# A nanobody against a helical face of a radical SAM protein

A glutamate projects from one helix of the target, and the starting nanobody gathers its CDR2 loop around it, with several backbone groups in hydrogen-bonding range. The target is a radical SAM protein from Planctomycetota, possibly just one domain of it. Structures and outcomes are computed rather than measured, so every verdict on binding comes from scoring a predicted interface.

Target sequence: MADISLKSGGCIKFDLKAYDEGLNRALCGVTNKRTLENFERLSFYIKKRPVPPFLVASTLLVPGYVDEQEVEYLAKFIASLDRNIPYSLLAFYPHFYMDDLPTTSRMHALRCQDIARGAGLKHVRIGNVHLLGDAY

Starting nanobody: QVQLQESGGGLVQAGGSLRLSCAASGTISTMLEIGWYRQAPGKERELVAGILRFGSTEYADSVKSRFTISRDNAKNTVYLQMNSLKPEDTAVYYCAAKTFRDVLGNYWGQGTQVTVSS

Predicted complex (target, then binder):
Amino acid sequence: MADISLKSGGCIKFDLKAYDEGLNRALCGVTNKRTLENFERLSFYIKKRPVPPFLVASTLLVPGYVDEQEVEYLAKFIASLDRNIPYSLLAFYPHFYMDDLPTTSRMHALRCQDIARGAGLKHVRIGNVHLLGDAY
Amino acid sequence: QVQLQESGGGLVQAGGSLRLSCAASGTISTMLEIGWYRQAPGKERELVAGILRFGSTEYADSVKSRFTISRDNAKNTVYLQMNSLKPEDTAVYYCAAKTFRDVLGNYWGQGTQVTVSS
Repeated sequence: MADISLKSGGCIKFDLKAYDEGLNRALCGVTNKRTLENFERLSFYIKKRPVPPFLVASTLLVPGYVDEQEVEYLAKFIASLDRNIPYSLLAFYPHFYMDDLPTTSRMHALRCQDIARGAGLKHVRIGNVHLLGDAY
Repeated sequence: QVQLQESGGGLVQAGGSLRLSCAASGTISTMLEIGWYRQAPGKERELVAGILRFGSTEYADSVKSRFTISRDNAKNTVYLQMNSLKPEDTAVYYCAAKTFRDVLGNYWGQGTQVTVSS
């Protein structure tokens, strides 16, 4: 599901959960098609403005679900639109209905960061770093 | 490993129209971008029009309102409808595609000549 928020001065943030439709449905019960379409369309509208708002993407690194291959696909998709779009890889914290999963491992996050940079993205950060673990 | 074949180029009078076609060997609906570049003699290759993975289109300012890019996924073909052609549009037109294999580069067709006489 897309999560668009605006800051004063124009920041629009998208939560890109997965590139693969089947995985997106497993994670949140809906297709990602409209979310990816809207991200693509918005990236074009923003480029055309004289003072564009800042577009940002993020992906939650759900252990066992969002792996290096998914991050690679998402990063390549984002890079194909604009290599300067900041991309945040967010550490996962277990919730009640997913409490059997560990937090995102530090090595998993670092490998995904390297992969996203290798896809051509210039601004890749790991968010929620205080939640990173070593379970895997 | 993606092969692109352009067709539809030729000689046309100023003010006329042409429709270029690009047939692809790979599935165009999954490509990150597919579109058209052109190169006039002595000039660098420039983007003319592109259509992105989910249907967004972009155009060079010089061709806006005159050219229209479209995609037919069933025929696996991309079209460039060129109206109100000008001598400045004379160039070799190349189909180009971007896939997940290399987002920093393109696969290229061989090109088709478009010549607009005044």

Numbering runs sequentially along each chain, not by an antibody scheme. The glutamate is the target's E40. Binder CDR2 also meets target Y19, L36, E37, F44 and F77, while CDR1 rests on F77 and S80, and CDR3 on Y19, Y73 and K76. All mutations are in the binder, and each trial is made on and compared with the current lead, initially the starting design.

## CDR2 near the glutamate

Q: What does S56L in CDR2 do?

A: It is predicted to improve binding and becomes the current lead. Serine's side-chain hydrogen bond to target E40 goes, but leucine keeps the backbone bond and the packing there, and also reaches target F44. Nonpolar contact with that ring plausibly outweighs the lost bond.

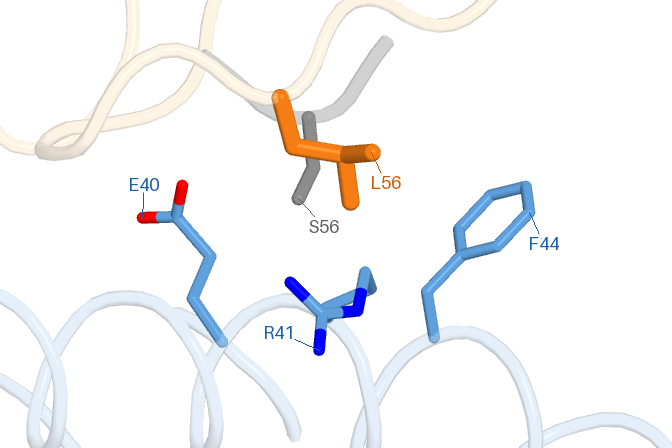
S56L beside target E40, R41 and F44, with the old side chain gray, the new one orange and target residues blue. Only one of the repeated predictions is pictured each time, with dashes for its possible hydrogen bonds; the description keeps to bonds found in a majority of the models.

Q: How does T57Y, next door, fare?

A: It is predicted to bind far worse. T57 has no lasting contact with the target, and the tyrosine variant cannot be placed reliably. The contacts offer no explanation, though a large ring might disturb the loop.

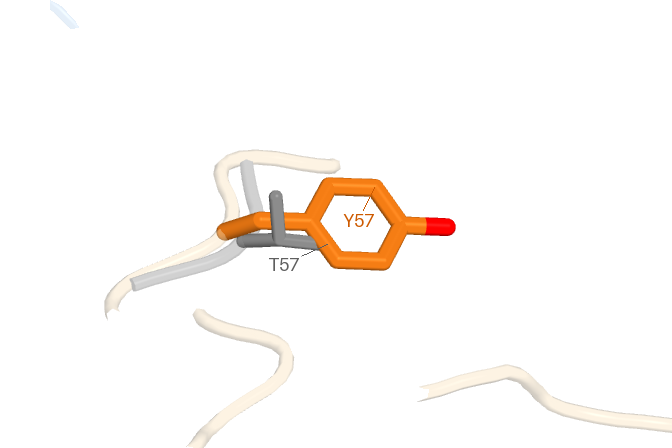
T57Y laid onto the earlier pose, with no target residue close enough to draw.

## CDR3 and CDR2 across the site

Q: What follows from V103P in CDR3?

A: The mutation is expected to help and is carried forward. Valine touches only target K76, whereas proline touches K76 and S80. Its compact ring may fit the helix surface more closely while stiffening the loop.

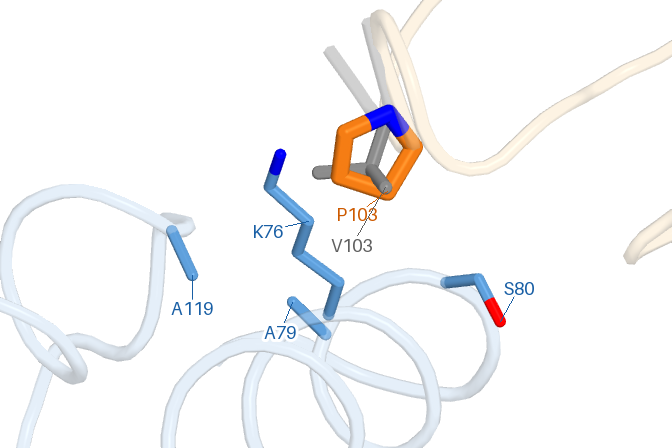
V103P with target K76, A79, S80 and A119.

Q: What about L56K, F100L and P103R together?

A: They are expected to hurt badly, and no dependable pose emerges. In the current lead, L56 lies against target E40, R41 and F44, F100 against Y19, Y73, K76 and F77, and P103 against K76 and S80. The trial removes an aromatic ring and adds positive charges near target R41 and K76, but no mutation can be blamed individually.

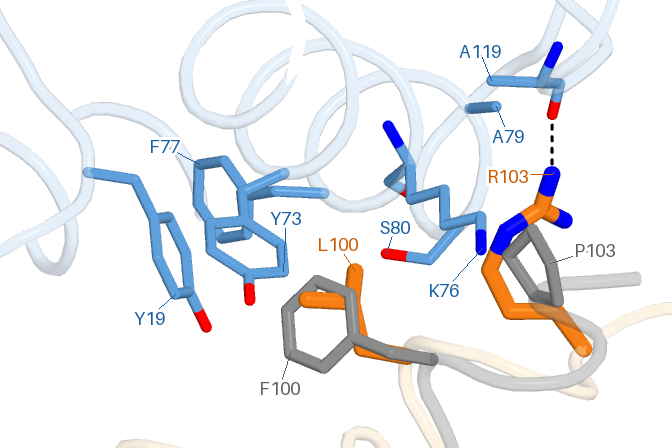
F100L and P103R among target Y19, Y73, K76, F77 and S80.

Q: How does CDR2 take L52I, F54Y and E58Y?

A: The variant is far inferior by the score, and its placement is uncertain. Before the change, L52 and E58 both lean on target F44, while F54 sits among Y19, L36, E37, E40 and F77. A shifted branch, an added hydroxyl or a ring replacing an acid could each upset the fit.

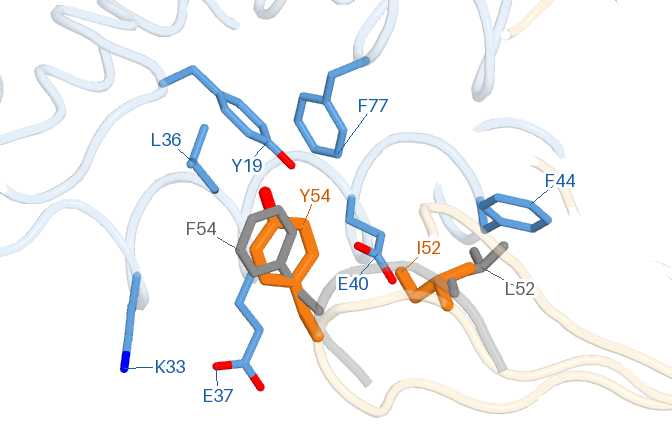
F54Y and L52I laid onto the earlier pose, near target Y19, L36, E40, F44 and F77.

Q: What happens with R53L, L56S and P103T?

A: This combination is predicted to impair binding severely. L53 touches target Y19 but lacks arginine's hydrogen bond to it. S56 regains its side-chain bond to target E40 and leaves R41, T103 loses S80, and binder L104 lets go of R83. Added backbone bonds from L53 and G55 to E40 evidently do not compensate.

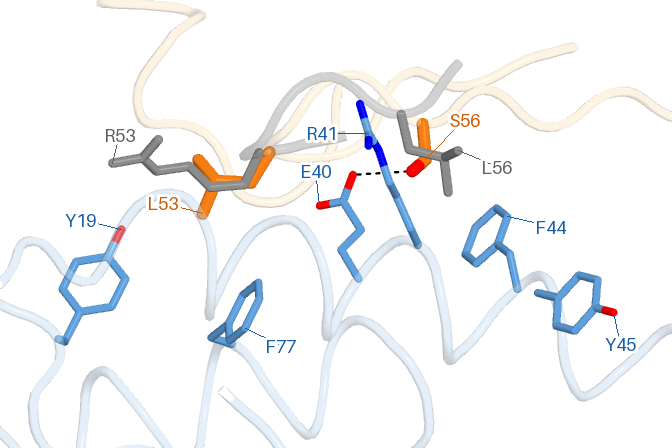
L56S and R53L with target Y19, E40, R41, F44 and F77.

## The surroundings of target F44 and R83

Q: What is the effect of E33W in CDR1?

A: It is predicted to bind much worse. Neither side chain holds a steady target contact, yet binder L56 loses its packing on E40 and F100 its packing on F77. The bulky indole may be pushing its neighbors out of place.

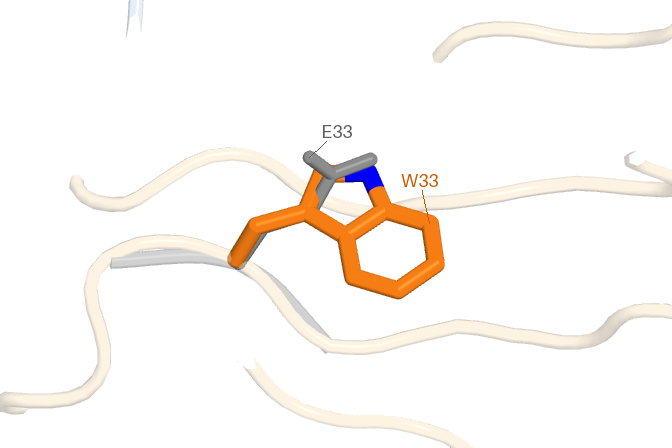
E33W, with no target residue near enough to draw.

Q: How does L56A compare with the current lead?

A: It is far inferior by the score, with no trustworthy pose. Leucine covers target E40, R41 and F44, and a methyl group seems insufficient to replace it in this setting.

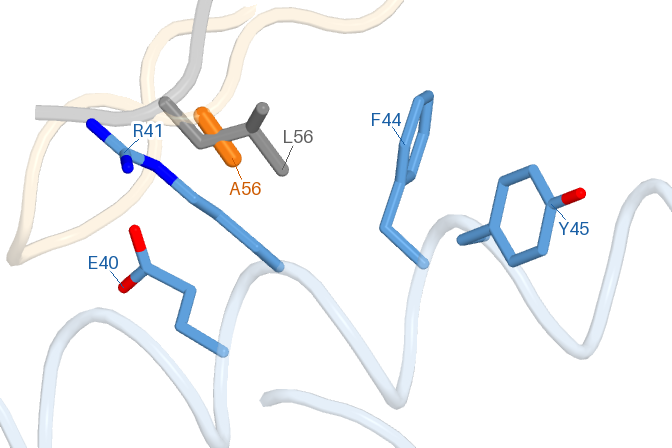
L56A beside target E40, R41, F44 and Y45.

Q: And L104G in CDR3?

A: It is expected to hurt greatly, and the complex cannot be modelled with confidence. Leucine rests against target R83. Glycine removes that side-chain surface and may also loosen the loop.

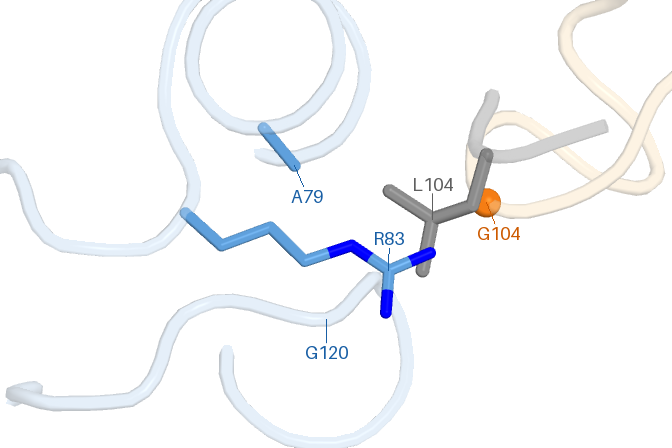
L104G near target A79, R83 and G120.

Q: What does L52G do in CDR2?

A: Binding is predicted to be much worse. Leucine fits against target E40 and F44, while glycine only grazes E40, probably leaving unfilled space beside the target's ring.

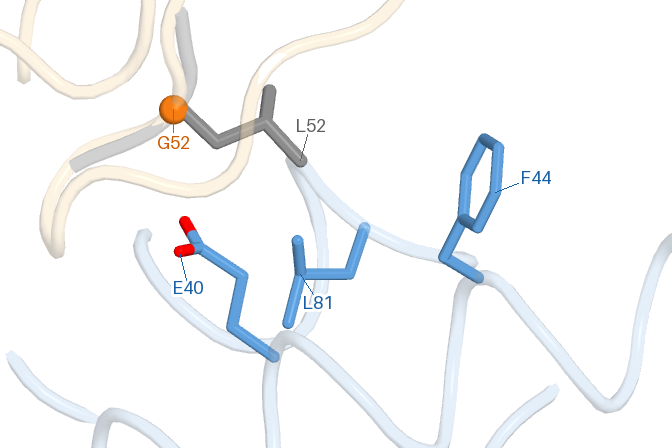
L52G near target E40, F44 and L81.

Q: What results from combining L52G, L56A and L104T?

A: The trio is predicted to bind better and becomes the current lead, although its first two mutations each fare badly alone. G52 only brushes the target, but A56 reaches E40, R41 and F44 and makes a backbone hydrogen bond to E40. T104 keeps target R83 and adds A79.

Elsewhere, binder E33 now meets F44, G55 bonds to E40 through its backbone, and E58 forms a salt bridge with K47, while F100 loses F77. Shrinking both leucines in CDR2 may let the nanobody settle differently against the helix. T104 is not tested alone, so the credit belongs to the set.

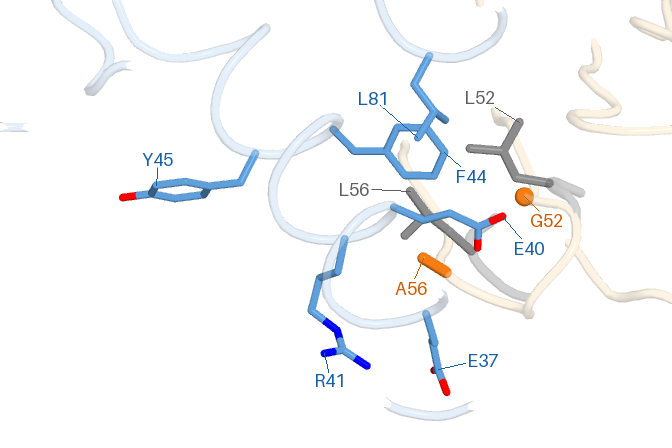
L56A and L52G with target E40, R41, F44 and L81.

Q: What does E33W do on this background?

A: Here it is predicted to improve binding, and it is kept. Glutamate already touches target F44, and tryptophan offers that ring a broad aromatic partner. The earlier trial has leucine at binder position 52, so G52 may be what makes room, although positions 56 and 104 also differ.

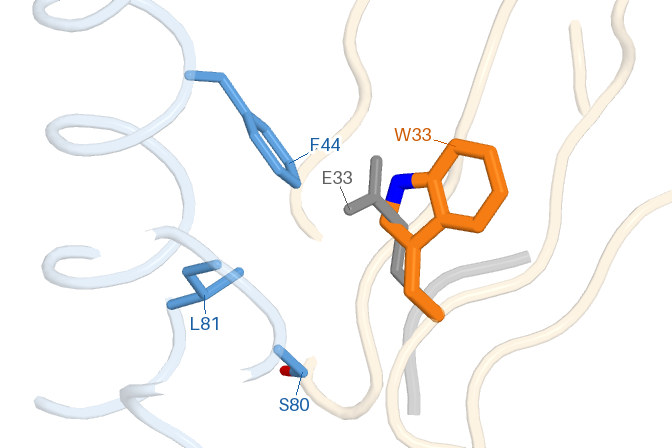
E33W beside target F44, S80 and L81.

## The patch around target Y19 and F77

Q: How do F54H, F100H and P103R fare together?

A: They are predicted to impair binding heavily. H54 keeps phenylalanine's partners and adds a hydrogen bond to target Y19. H100, however, loses Y19, Y73 and the backbone bond to K76, keeping only its packing on K76. R103 trades K76 and S80 for hydrogen bonds to target R83 and G118, and T104 loses A79 and R83. The new polar bonds apparently cannot replace the lost packing, but the mutations' shares are unknown.

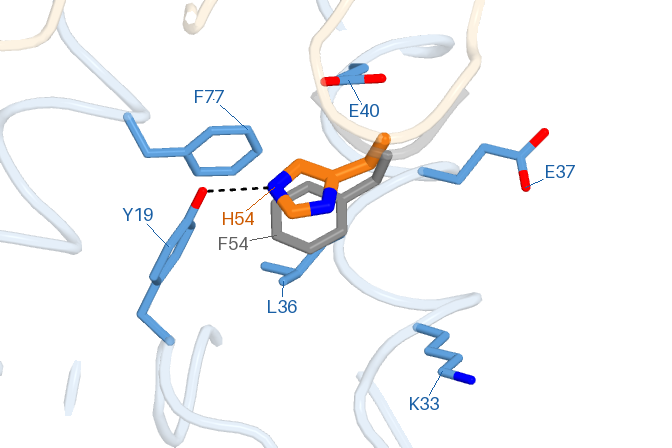
F54H among target Y19, L36, E37, E40 and F77.

Q: What about F54N alone?

A: It is expected to hurt severely, and the model finds no convincing pose. Phenylalanine spans target Y19, L36, E37, E40 and F77. A small polar amide is probably a poor match for this largely nonpolar patch.

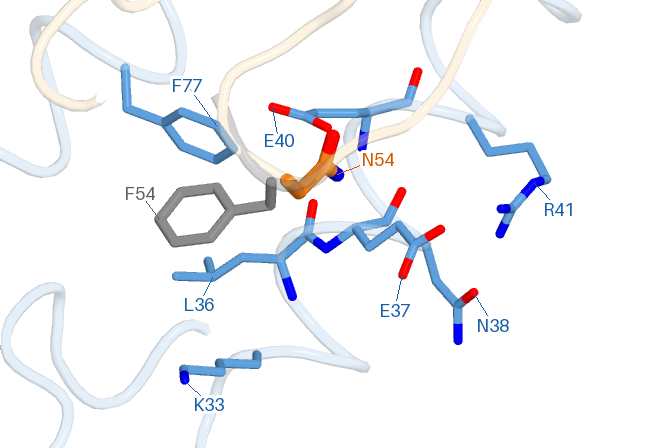
F54N laid onto the earlier pose, near target L36, E37, E40 and F77.

## Around target S80

Q: What comes of G52R in CDR2?

A: The variant is far inferior by the score. Where glycine hardly reaches the target, arginine contacts E40, F44 and L81 and hydrogen-bonds to the backbone of S80. Yet binder W33 loses F44, E58 its salt bridge to K47, and Y59 its backbone bond to K48. The long side chain seems to win its contacts by displacing others.

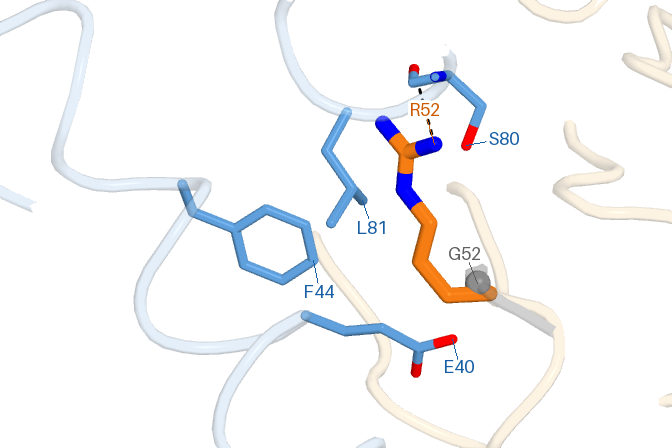
G52R with target E40, F44, S80 and L81.

Q: How does K98L in CDR3 turn out?

A: It is predicted to bind far worse. Both lysine and leucine lie against target S80, so the contacts do not explain the drop. Lysine's charge or flexibility may matter.

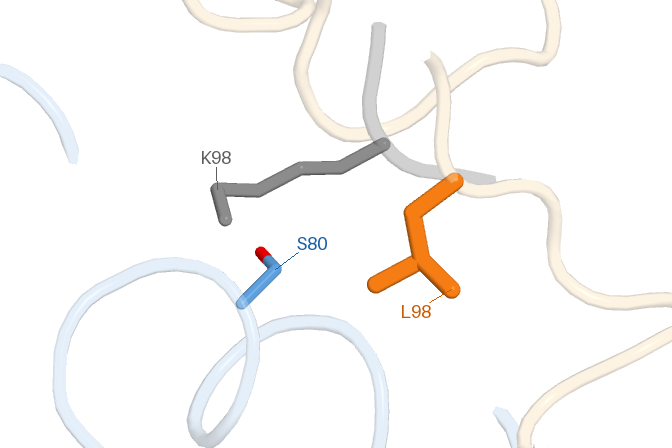
K98L beside target S80.

Q: What does L32P do in CDR1?

A: It is expected to hurt. Leucine covers target F77 and S80, while proline keeps only S80. Binder F100 picks up F77 but loses Y73, and T104 leaves A79 and R83, suggesting that the change spreads to CDR3.

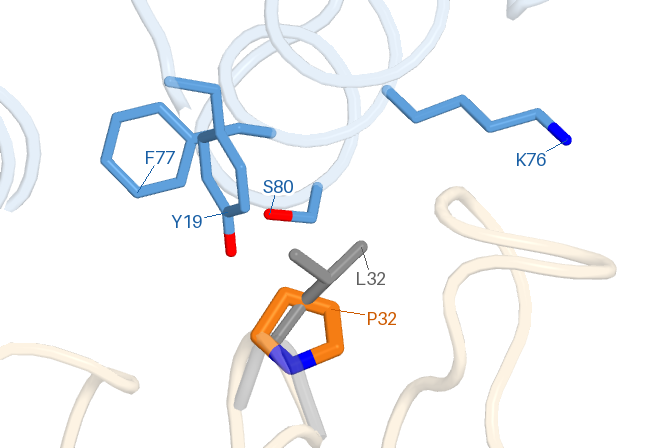
L32P near target Y19, K76, F77 and S80.

Q: What is the outcome of G52N, Y59D and T104D?

A: They are predicted to impair binding sharply, leaving the pose unresolved. In the current lead, G52 skims target E40 and F44, Y59 makes a backbone bond to K48, and T104 touches A79 and R83. Aspartates near basic residues look attractive, but they remove nonpolar surface, and asparagine may crowd W33. The trial cannot separate these effects.

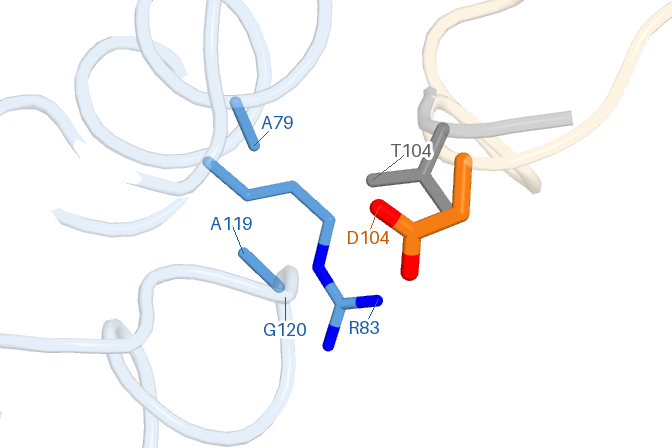
T104D laid onto the earlier pose, near target A79, R83, A119 and G120.

## The whole interface

The best design carries E33W, L52G, S56A, V103P and L104T. It is predicted to bind far better than the start, and its interface is modelled with confidence.

Final nanobody: QVQLQESGGGLVQAGGSLRLSCAASGTISTMLWIGWYRQAPGKERELVAGIGRFGATEYADSVKSRFTISRDNAKNTVYLQMNSLKPEDTAVYYCAAKTFRDPTGNYWGQGTQVTVSS

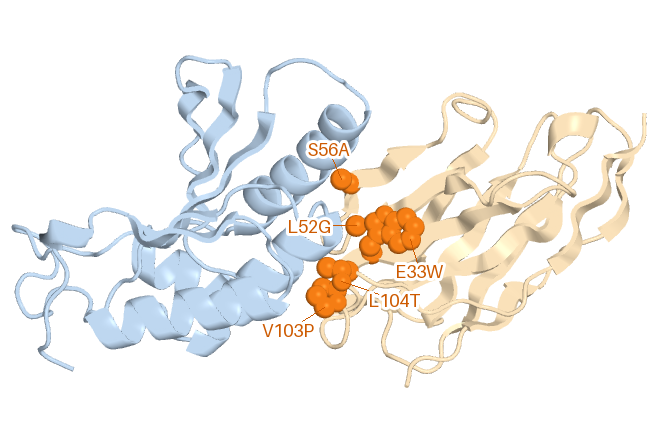
The final complex, with the target pale blue, the binder pale orange and side chains that differ from the start as orange spheres.

The predictions favor a binder that holds target E40 with backbone hydrogen bonds from positions 53 through 56 and covers the nonpolar surface around it. Binder F54 supplies a hydrophobic ring for target Y19, L36 and F77, and L32 adds aliphatic cover on F77. F100 spans target Y19, Y73 and K76, although it is only ever changed alongside other positions.

At target F44, the favored arrangement is a large aromatic residue at binder position 33 with small residues at 52 and 56, best treated as a unit. Along target K76 to R83, compact P103 and T104 fit, and K98 is preferred to leucine beside S80. At the rim, binder E58 and framework D61 form salt bridges with target K47 and K48.

The predictions argue against a small polar residue at binder position 54, tyrosine at 57, proline at 32, glycine at 104 and arginine at 52 beside W33. They also discourage trading packing for extra hydrogen bonds, or judging a mutation near target F44 without considering its neighbors.